Client: Let's begin with the surface the binder covers. The target is MecI, the methicillin resistance regulatory protein from bacteria, and the starting design is an antibody Fv.
Target sequence: MGKKQNKSTQMKPTDGEQEILSALWALEKATVRQVYTELSGKRDVGYTTVLKLMQIMFEKGLLDRDETSRSHMYWPRQKAQVTQRRLVNDFVQKVFGGSTGKLVLNALSTKKATPAEIADIRKMLDEMGADE
Starting design, VH and VL: VH: EVQLQQSGAELVRPGALVKLSCKASGFTISTYFMHWVKQRPEQGLEWIGRIFPLEDFTIYDPKFQGKASITADTSSNTAYLQLSSLTSEDTAVYYCARDLLFSEDDYLDYWGQGTSVTVSS VL: DIQMTQSPASLSVSVGETVTITCRASENIGNKLAWYQQKQGKSPQLLVYAASNLADGVPSRFSGSGSGTQYSLKINSLQSEDFGNYYCQHGGTDYPITFGGGTKLEIK

Backbone model:
Amino acid sequence: MGKKQNKSTQMKPTDGEQEILSALWALEKATVRQVYTELSGKRDVGYTTVLKLMQIMFEKGLLDRDETSRSHMYWPRQKAQVTQRRLVNDFVQKVFGGSTGKLVLNALSTKKATPAEIADIRKMLDEMGADE
Amino acid sequence: EVQLQQSGAELVRPGALVKLSCKASGFTISTYFMHWVKQRPEQGLEWIGRIFPLEDFTIYDPKFQGKASITADTSSNTAYLQLSSLTSEDTAVYYCARDLLFSEDDYLDYWGQGTSVTVSS
Amino acid sequence: DIQMTQSPASLSVSVGETVTITCRASENIGNKLAWYQQKQGKSPQLLVYAASNLADGVPSRFSGSGSGTQYSLKINSLQSEDFGNYYCQHGGTDYPITFGGGTKLEIK
């Protein structure tokens, strides 16, 4: 049984830790070797550096791991969506003065949204109103 | 060759502060775990804590919170243990050690020679 | 904290004998256990890690075994250089890291 997570620890991952999180969101679960292989194709990084970072990220509560195999399997404790929401909230506060509406309107003013994405956004907005 | 060279013996008075050093050669401490271990003859070995210098991230045994402060200076390739508010209970030999290469668990494969700290009134 | 109970506390034996030292953890530690040798006036030296893997340069007369909560260090055909203190250690990420109380191995 692991330790209870400290409530509201708002530690921002370091740049190296964020790279590891991004790799793990794509891989879902991975060993240190698999994360290292993913990262070493993009920049010069040492295997032991990746190993130590992943171990301290587990100790910090950013990752969970399964220790039953010879090589530990790691995955993000929080799903990508939860972390993305935190980053979006930080961006909203810093750039848009706390206005989520301004962020959303700015994002949608680009011509990137597909008809399927628009349908998904409408469904989300409808569901938010139904929770009253 | 991997070596950990620790600072010399300390004879200090109660209430004082002492800072012990552990200079590494043969590897760069910034991306390794560096540990500190206390040994008293009657008490055996006690783990104090560990630092990962690259991110300045430390973990301590709760018994040493407030007593010990572990730091590192990557430019001099040296780890430090600071002990404050010294009492007779702090009289011991203090070891620095490096974790085993490529292990995902904490095992200590290179140890310094130890530093004797004697607290006497 | 994981408590590591080591036995015996001391053992008096002759060269050539076989010795077994035991270490019990207060909970399952998943083979995350090390053994150290400390000779008089020297630093500890790693003998075994992950319950059964010999560290580099350790003679094959040393062996580690066990699982769950029960672990042993065995020394076959004891040599004169094997006398000293032996410590087990839980090496997992359940901090703090803890050591057994030690076993003093003395010449008979």
């Amino acid at each position: 049984m692991g330790k209870k997570q400290n409530k509201s620890t708002q530690m921002k991952p370091t740049d190296g830790e964020q790279e590891i999180l991004s790799a793990l969101w794509a891989l879902e679960k991975a060993t240190v070797r698999q994360v290292y292989t993913e990262l070493s194709g993009k920049r010069d990084v040492g295997y032991t550096t990746v190993l130590k970072l992943m171990q301290i990220m587990f100790e910090k509560g950013l990752l969970d791991r399964d220790e039953t195999s010879r090589s530990h399997m790691y995955w993000p404790r929080q799903k990508a969506q939860v972390t993305q929401r935190r980053l979006v909230n930080d961006f909203v506060q810093k750039v848009f003065g706390g206005s989520t509406g301004k962020l959303v309107l700015n994002a949608l003013s680009t011509k990137k949204a597909t008809p399927a994405e628009i349908a998904d956004i409408r469904k989300m907005l409808d569901e938010m109103g139904a929770d009253e | 060759e991997v070596q950990l060279q620790q600072s010399g013996a300390e004879l200090v008075r109660p209430g004082a502060l002492v800072k012990l050093s552990c200079k590494a050669s043969g590897f760069t401490i910034s991306t390794y775990f560096m540990h500190w271990v206390k040994q008293r003859p009657e008490q055996g070995l006690e783990w104090i804590g560990r630092i990962f210098p690259l991110e300045d991230f430390t973990i301590y045994d709760p018994k040493f919170q407030g007593k010990a402060s572990i730091t590192a200076d990557t430019s001099s390739n040296t780890a430090y243990l600071q002990l404050s508010s010294l009492t007779s209970e702090d009289t011991a030999v203090y070891y620095c050690a490096r974790d085993l290469l490529f292990s995902e668990d904490d095992y200590l494969d290179y140890w310094g020679q130890g530093t004797s700290v004697t607290v006497s009134s | 904290d994981i408590q590591m109970t080591q036995s015996p506390a001391s053992l008096s034996v002759s060269v050539g004998e076989t010795v077994t030292i035991t270490c019990r953890a207060s909970e399952n530690i998943g083979n995350k256990l090390a053994w150290y040798q400390q000779k008089q006036g020297k630093s500890p030296q790693l003998l075994v890690y992950a319950a059964s893997n010999l560290a580099d340069g350790v003679p094959s007369r040393f062996s580690g075994s066990g699982s769950g909560t029960q672990y042993s260090l065995k020394i076959n055909s004891l040599q004169s250089e094997d006398f000293g203190n032996y410590y087990c250690q839980h090496g997992g990420t359940d901090y703090p890291i803890t050591f057994g109380g030690g076993t003093k191995l003395e010449i008979k």
What does that surface look like, and how does the design meet it?

Consultant: It is mostly helical, with strand and loop residues at one edge. Lys52, Leu53 and Ile56 offer grease and positive charge, Glu59 and Lys60 add charges of both signs, and Arg65, Glu67, His72 and Tyr74 form a polar rim. VH does most of the work: Phe33, Phe52 and Phe57 cover the helix, Arg50 pairs with Glu59, Glu55 with Lys60, and Asp99 with Lys52. VL touches the edge through Lys32, Thr93 and Tyr95. Residues are numbered sequentially along each chain. Structures and binding changes alike are computed, not measured: a model scores predicted interfaces.

Client: Take VH Thr31Trp/Arg50Tyr, in CDR-H1 and CDR-H2. Is this mutant predicted to bind the target more strongly?

Consultant: No, it is predicted to bind far more weakly. In the template, Thr31 only grazes the target near Thr48 and Thr49, while Arg50 forms a salt bridge with target Glu59. Tyr50 has no positive charge to keep that bridge, a likely part of the loss, though the pair doesn't separate the two mutations. The model can't place this mutant reliably, so there are no new contacts to read. The template stays.

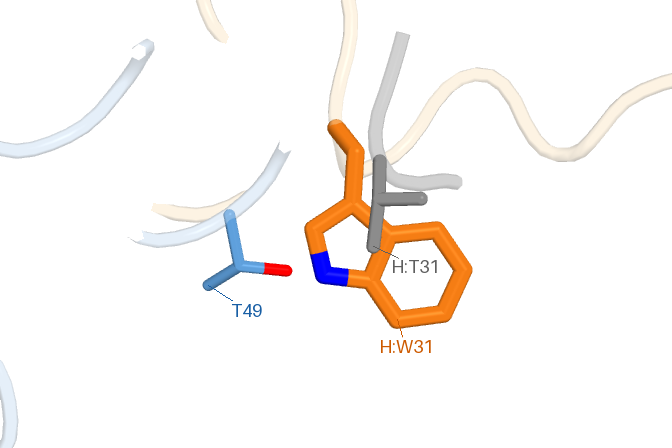
VH Thr31Trp beside target Thr49, with the old side chain gray, the new one orange and the target blue. Throughout, dashed lines are the polar contacts of just the one model drawn; the text goes by what most predictions agree on, which may be fewer bonds.

Client: In what direction, if any, would VL Tyr95Pro, in CDR-L3, move binding?

Consultant: No clear direction; predicted binding stays about level. Tyr95 hydrogen-bonds to target Glu59 and rests against it, and Pro95 makes no lasting contact. Losing all that at so little predicted cost suggests the tyrosine contributes little here. The template is unchanged.

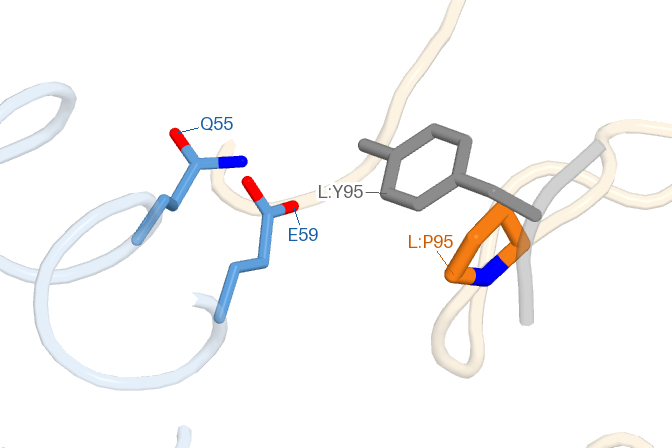
VL Tyr95Pro near target Gln55 and Glu59.

Client: Next, VH Phe57Leu in CDR-H2. In terms of predicted binding, is it an improvement or a regression over the template?

Consultant: A regression, by prediction. Phe57 lies across target Ile56, Glu59 and Lys60; Leu57 keeps only Ile56. The smaller side chain probably covers too little. Nearby, VH Glu55 also loses its packing against Thr14 and Glu17. The template stays.

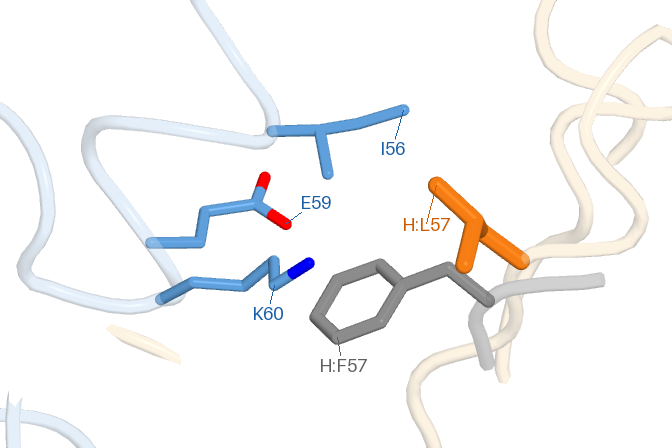
VH Phe57Leu near target Ile56, Glu59 and Lys60.

Client: I'm worried VH Glu104Ser/VL Tyr95Ser, one mutation in each chain's third loop, might wreck binding. Should I be?

Consultant: Yes, binding is predicted to worsen greatly. Glu104 hydrogen-bonds to target His72 and Tyr74 and sits against Leu51, while Tyr95 contacts Glu59. Serine is short and uncharged, so it probably can't replace the glutamate. Tyr95Pro came out level, which makes position 104 the likelier culprit, but that remains an inference: the pair is untested apart and its pose is unreliable. The template holds.

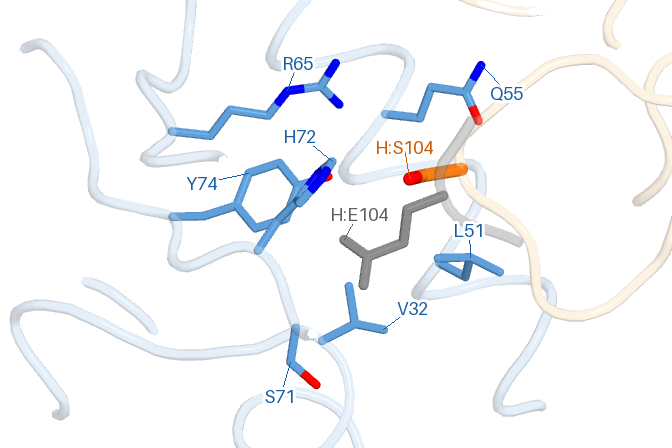
VH Glu104Ser near target Val32, Leu51, Gln55, Arg65, Ser71, His72 and Tyr74.

Client: Does VH Phe57Asp/Glu104Asp improve predicted binding, or is it a liability?

Consultant: A liability, and a large one in the prediction. Asp57 swaps an aromatic ring for a small charge beside target Ile56 and Glu59, a poor match for grease and for another acid. Asp104 keeps its charge on a shorter side chain. The model gives no dependable pose, and the two effects can't be split. The template is kept.

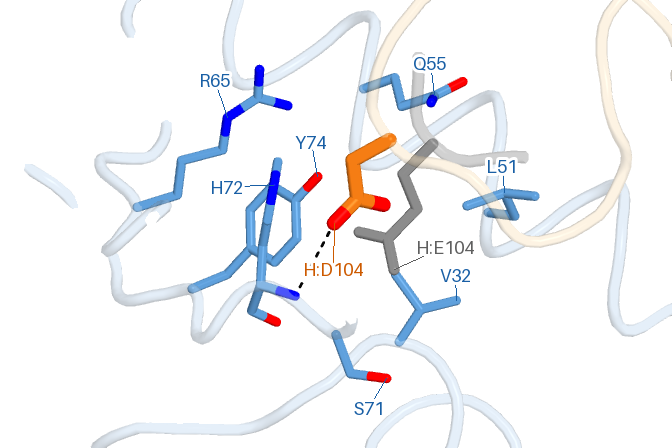
VH Glu104Asp near target Val32, Leu51, Gln55, Arg65, Ser71, His72 and Tyr74.

Client: VH Leu101Ser, in CDR-H3: is this mutant predicted to bind more strongly?

Consultant: Yes, it is predicted to bind more strongly. Leu101 sits against target Thr48; Ser101 makes only fleeting contact there. The gains lie around it: the backbones of VH Leu100 and Ser103 now hydrogen-bond to target Lys52, and Thr31 settles against Thr49. Phe102 gives up Tyr47 and Thr48. A small polar residue may let the loop settle better, though that is inferred. This mutant becomes the template.

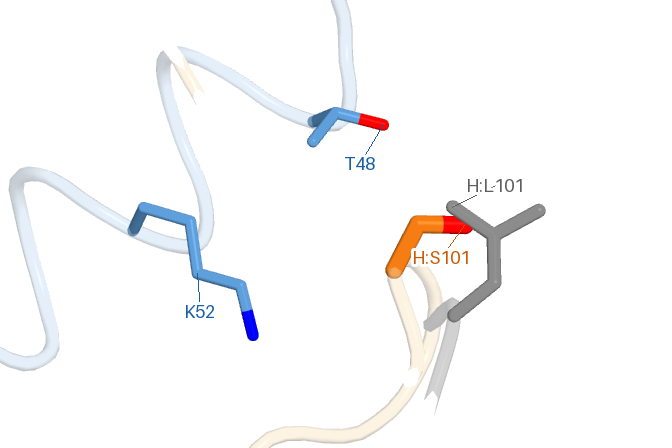
VH Leu101Ser near target Thr48 and Lys52.

Client: Onto that, VH Phe33Leu/Glu104Asp. In what direction, if any, would the pair move binding?

Consultant: Upward, by prediction. Leu33 keeps target Lys52 and Ile56 but drops Gln55. Asp104 keeps Leu51, His72 and Tyr74 and adds a salt bridge with Arg65, an opposite-charge pairing that plausibly helps. Tyr32 of VH also gains contact with Thr48. Neither mutation can claim the credit alone. Both are carried into the template.

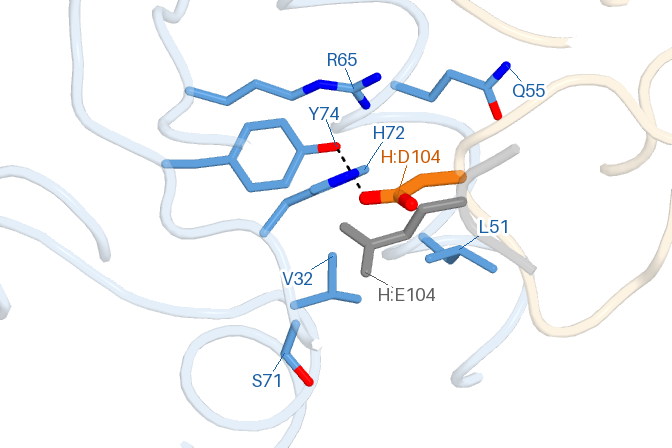
VH Glu104Asp near target Val32, Leu51, Gln55, Arg65, Ser71, His72 and Tyr74.

Client: Now VH Tyr32Phe/Leu100Ile, in CDR-H1 and CDR-H3. Improvement or regression over the template?

Consultant: Neither; it is predicted to perform on par. Phe32 still covers target Thr48, so the ring seems to matter more than the hydroxyl. Position 100 reaches Lys52 through its backbone, and that hydrogen bond survives the side-chain change. The template stays put.

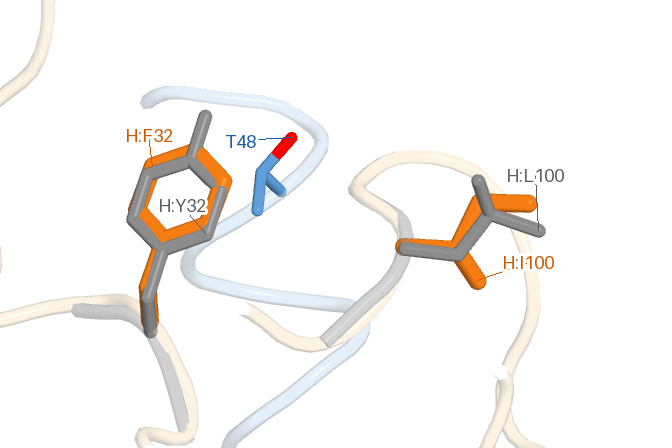
VH Tyr32Phe and Leu100Ile, with target Thr48 drawn.

Client: I'm worried VL Gly30Asn/Tyr95Lys, in CDR-L1 and CDR-L3, might wreck binding. Should I be?

Consultant: No, the prediction is that it enhances binding. Gly30 has no lasting contact, whereas Asn30 lies against target Glu67 and Thr68. Lys95 gives up the tyrosine's contacts with Glu59 and makes no steady ones of its own. The new contact at 30 is the visible gain, but the mutations aren't tested separately. Both join the template.

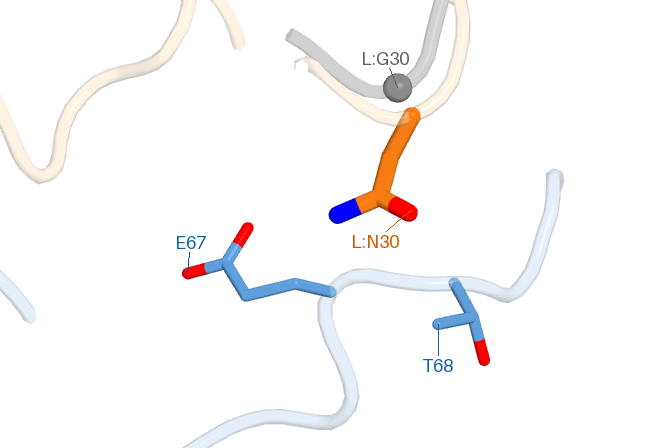
VL Gly30Asn near target Glu67 and Thr68.

Client: Does VH Asp106Trp, in CDR-H3, improve predicted binding, or is it a liability?

Consultant: It's a liability, by prediction. Asp106 hydrogen-bonds to target Gln55 while sitting uncomfortably near Glu59, acid beside acid. Trp106 removes that clash and covers both residues, yet loses the hydrogen bond. VH Asp104 also loses its salt bridge with Arg65. The bulky ring may disturb the loop's polar network. The template doesn't change.

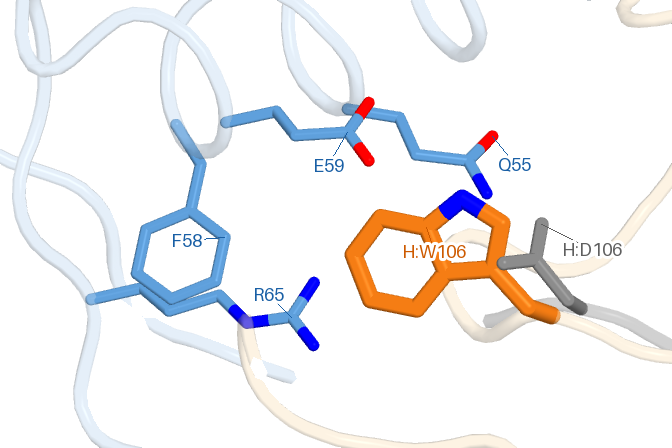
VH Asp106Trp near target Gln55, Phe58, Glu59 and Arg65.

Client: What about VH Asp104Glu, which restores the original residue at that position? Is it predicted to bind more strongly?

Consultant: No, it is predicted to bind more weakly. Asp104 has a salt bridge with target Arg65 and hydrogen bonds to His72 and Tyr74. Glu104 keeps only the Tyr74 hydrogen bond, though it gains packing against Val32 and Tyr74. The charge is the same, so the longer side chain probably fits this spot less well. This single mutation shows the model favoring aspartate here in the current template, which stays.

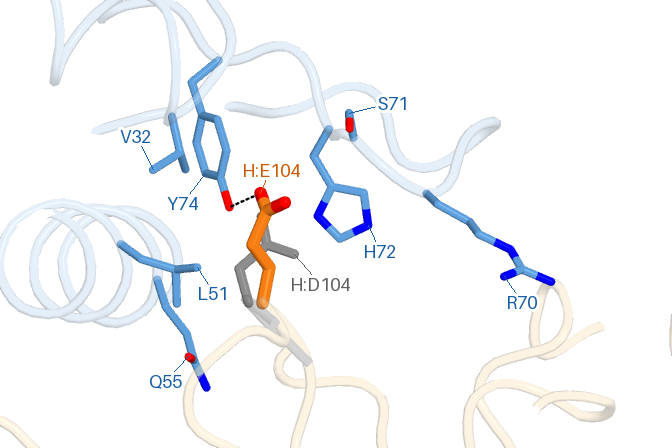
VH Asp104Glu near target Val32, Leu51, Gln55, Arg70, Ser71, His72 and Tyr74.

Client: In what direction, if any, would VH Leu33Ile/Asp105Ser, in CDR-H1 and CDR-H3, move binding?

Consultant: Downward, and by a large predicted margin. Leu33 covers target Lys52 and Ile56. Asp105 pairs with Arg65, despite a like charge nearby at Glu67. Ser105 can't form that salt bridge, whereas Ile33 remains greasy, so the lost charge is the more obvious suspect. The pair doesn't prove it, and no trustworthy pose exists. The template is retained.

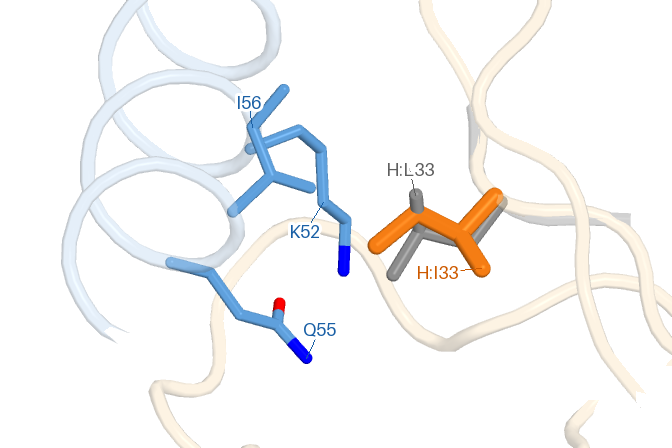
VH Leu33Ile, laid onto the earlier design's pose, near target Lys52, Gln55 and Ile56.

Client: VH Thr31Val, in CDR-H1: improvement or regression?

Consultant: Neither; predicted binding is about equal. Thr31 and Val31 both rest against target Thr49. The side chains are similar in size, and the lost hydroxyl has no listed hydrogen bond to the target to give up. The template remains as it is.

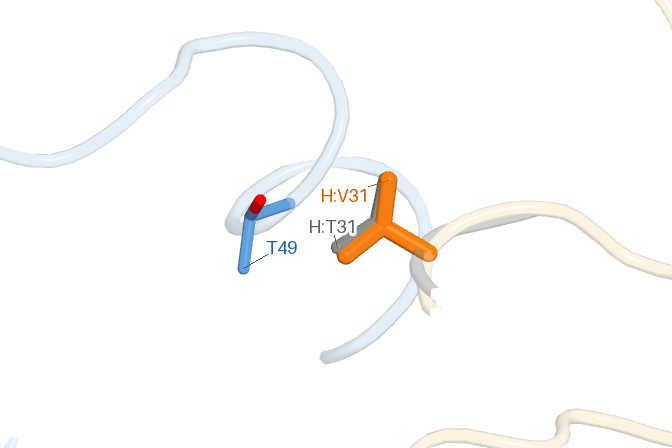
VH Thr31Val near target Thr49.

Client: I'm worried VH Asp106Glu might wreck binding. Should I be?

Consultant: Somewhat: binding is predicted to worsen, though not to collapse. Glu106 loses the hydrogen bond to target Gln55 but keeps the unfavorable closeness to Glu59. The longer acid apparently retains the cost without the benefit. On VL, Asn30 and Thr93 also lose contacts with Glu67 and Phe58. The template stands.

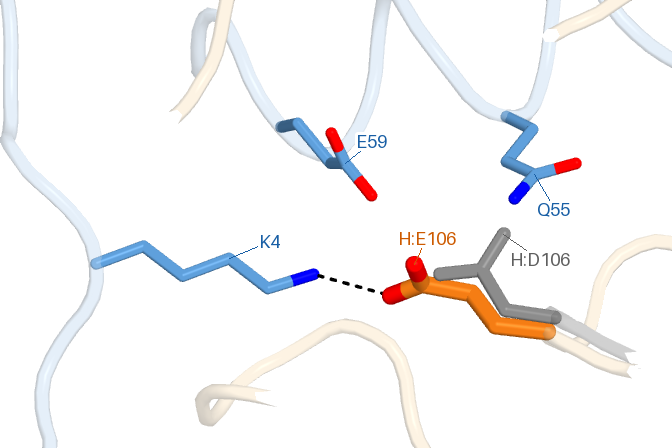
VH Asp106Glu near target Lys4, Gln55 and Glu59.

Client: Does VH Arg50Gly/Glu55Asp, both in CDR-H2, improve predicted binding, or is it a liability?

Consultant: A liability, with a large predicted loss. Arg50 bridges to target Glu59; Glu55 pairs with Lys60, hydrogen-bonds to Thr14 and sits against Leu53. Gly50 has no side chain to carry a charge, and Asp55 is a shorter acid. Losing the arginine's charge is a likely contributor, but the shares can't be divided, and the pose is unreliable. The template is unaltered.

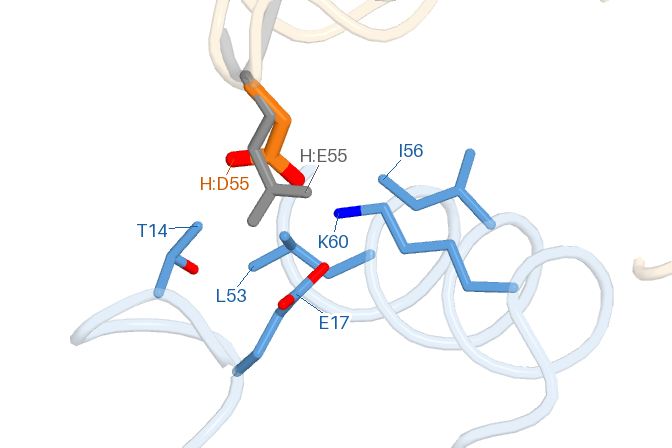
VH Glu55Asp, laid onto the earlier design's pose, near target Thr14, Glu17, Leu53, Ile56 and Lys60.

Client: And VH Asp105Gln, in CDR-H3: is this mutant predicted to bind more strongly?

Consultant: No, it is predicted to bind far more weakly. Gln105 is neutral, so it would ease the repulsion near target Glu67 but can't keep the salt bridge with Arg65. The size of the loss suggests the attraction outweighs the repulsion. The model finds no dependable pose to confirm that. The template stays.

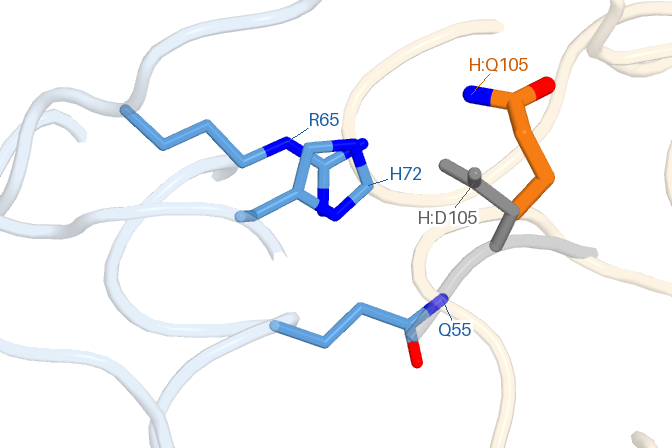
VH Asp105Gln, laid onto the earlier design's pose, near target Gln55, Arg65 and His72.

Client: So which design stands as the overall best?

Consultant: The template carrying VH Leu101Ser, Phe33Leu and Glu104Asp with VL Gly30Asn and Tyr95Lys. It is predicted to bind far more strongly than the starting design, on an interface modelled with moderate confidence.
Final design, VH and VL: VH: EVQLQQSGAELVRPGALVKLSCKASGFTISTYLMHWVKQRPEQGLEWIGRIFPLEDFTIYDPKFQGKASITADTSSNTAYLQLSSLTSEDTAVYYCARDLSFSDDDYLDYWGQGTSVTVSS VL: DIQMTQSPASLSVSVGETVTITCRASENINNKLAWYQQKQGKSPQLLVYAASNLADGVPSRFSGSGSGTQYSLKINSLQSEDFGNYYCQHGGTDKPITFGGGTKLEIK

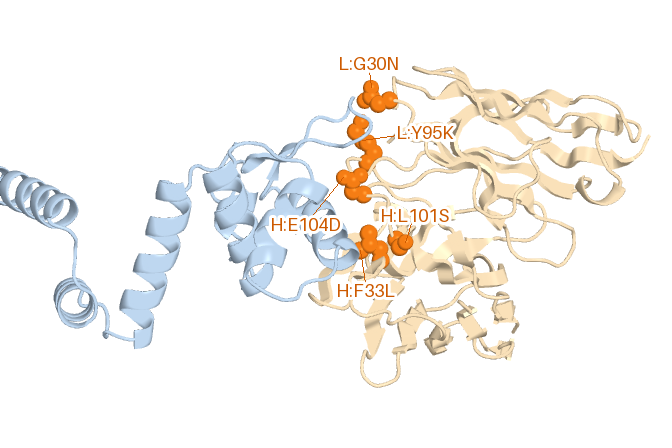
The whole final complex, with the target pale blue, the binder pale orange, and the side chains that differ from the start as orange spheres.

Client: What does this target want from a binder?

Consultant: The predictions favor a VH-led interface that matches grease to the helix and charge to charge.

Over target Lys52, Leu53 and Ile56, keep greasy side chains at VH 33, 52 and 57. Position 57 favors a full aromatic ring, since leucine does worse. Leucine at 33 is accepted, though its own effect is never isolated.

At VH 50, keep arginine for Glu59, and at 55, glutamate for Lys60. Both lessons are tentative, because every change there comes in a pair.

CDR-H3 wants a small polar residue at 101 and aspartates at 104, 105 and 106. The first two aspartates meet Arg65, and the third reaches Gln55. At 104 and 106, glutamate does worse than aspartate in the later template, so length matters as well as charge. Avoid neutralizing 105.

VH 31 and 32 tolerate close relatives that keep their contacts. On VL, asparagine at 30 looks useful but unproven alone, and 95 seems not to need its tyrosine.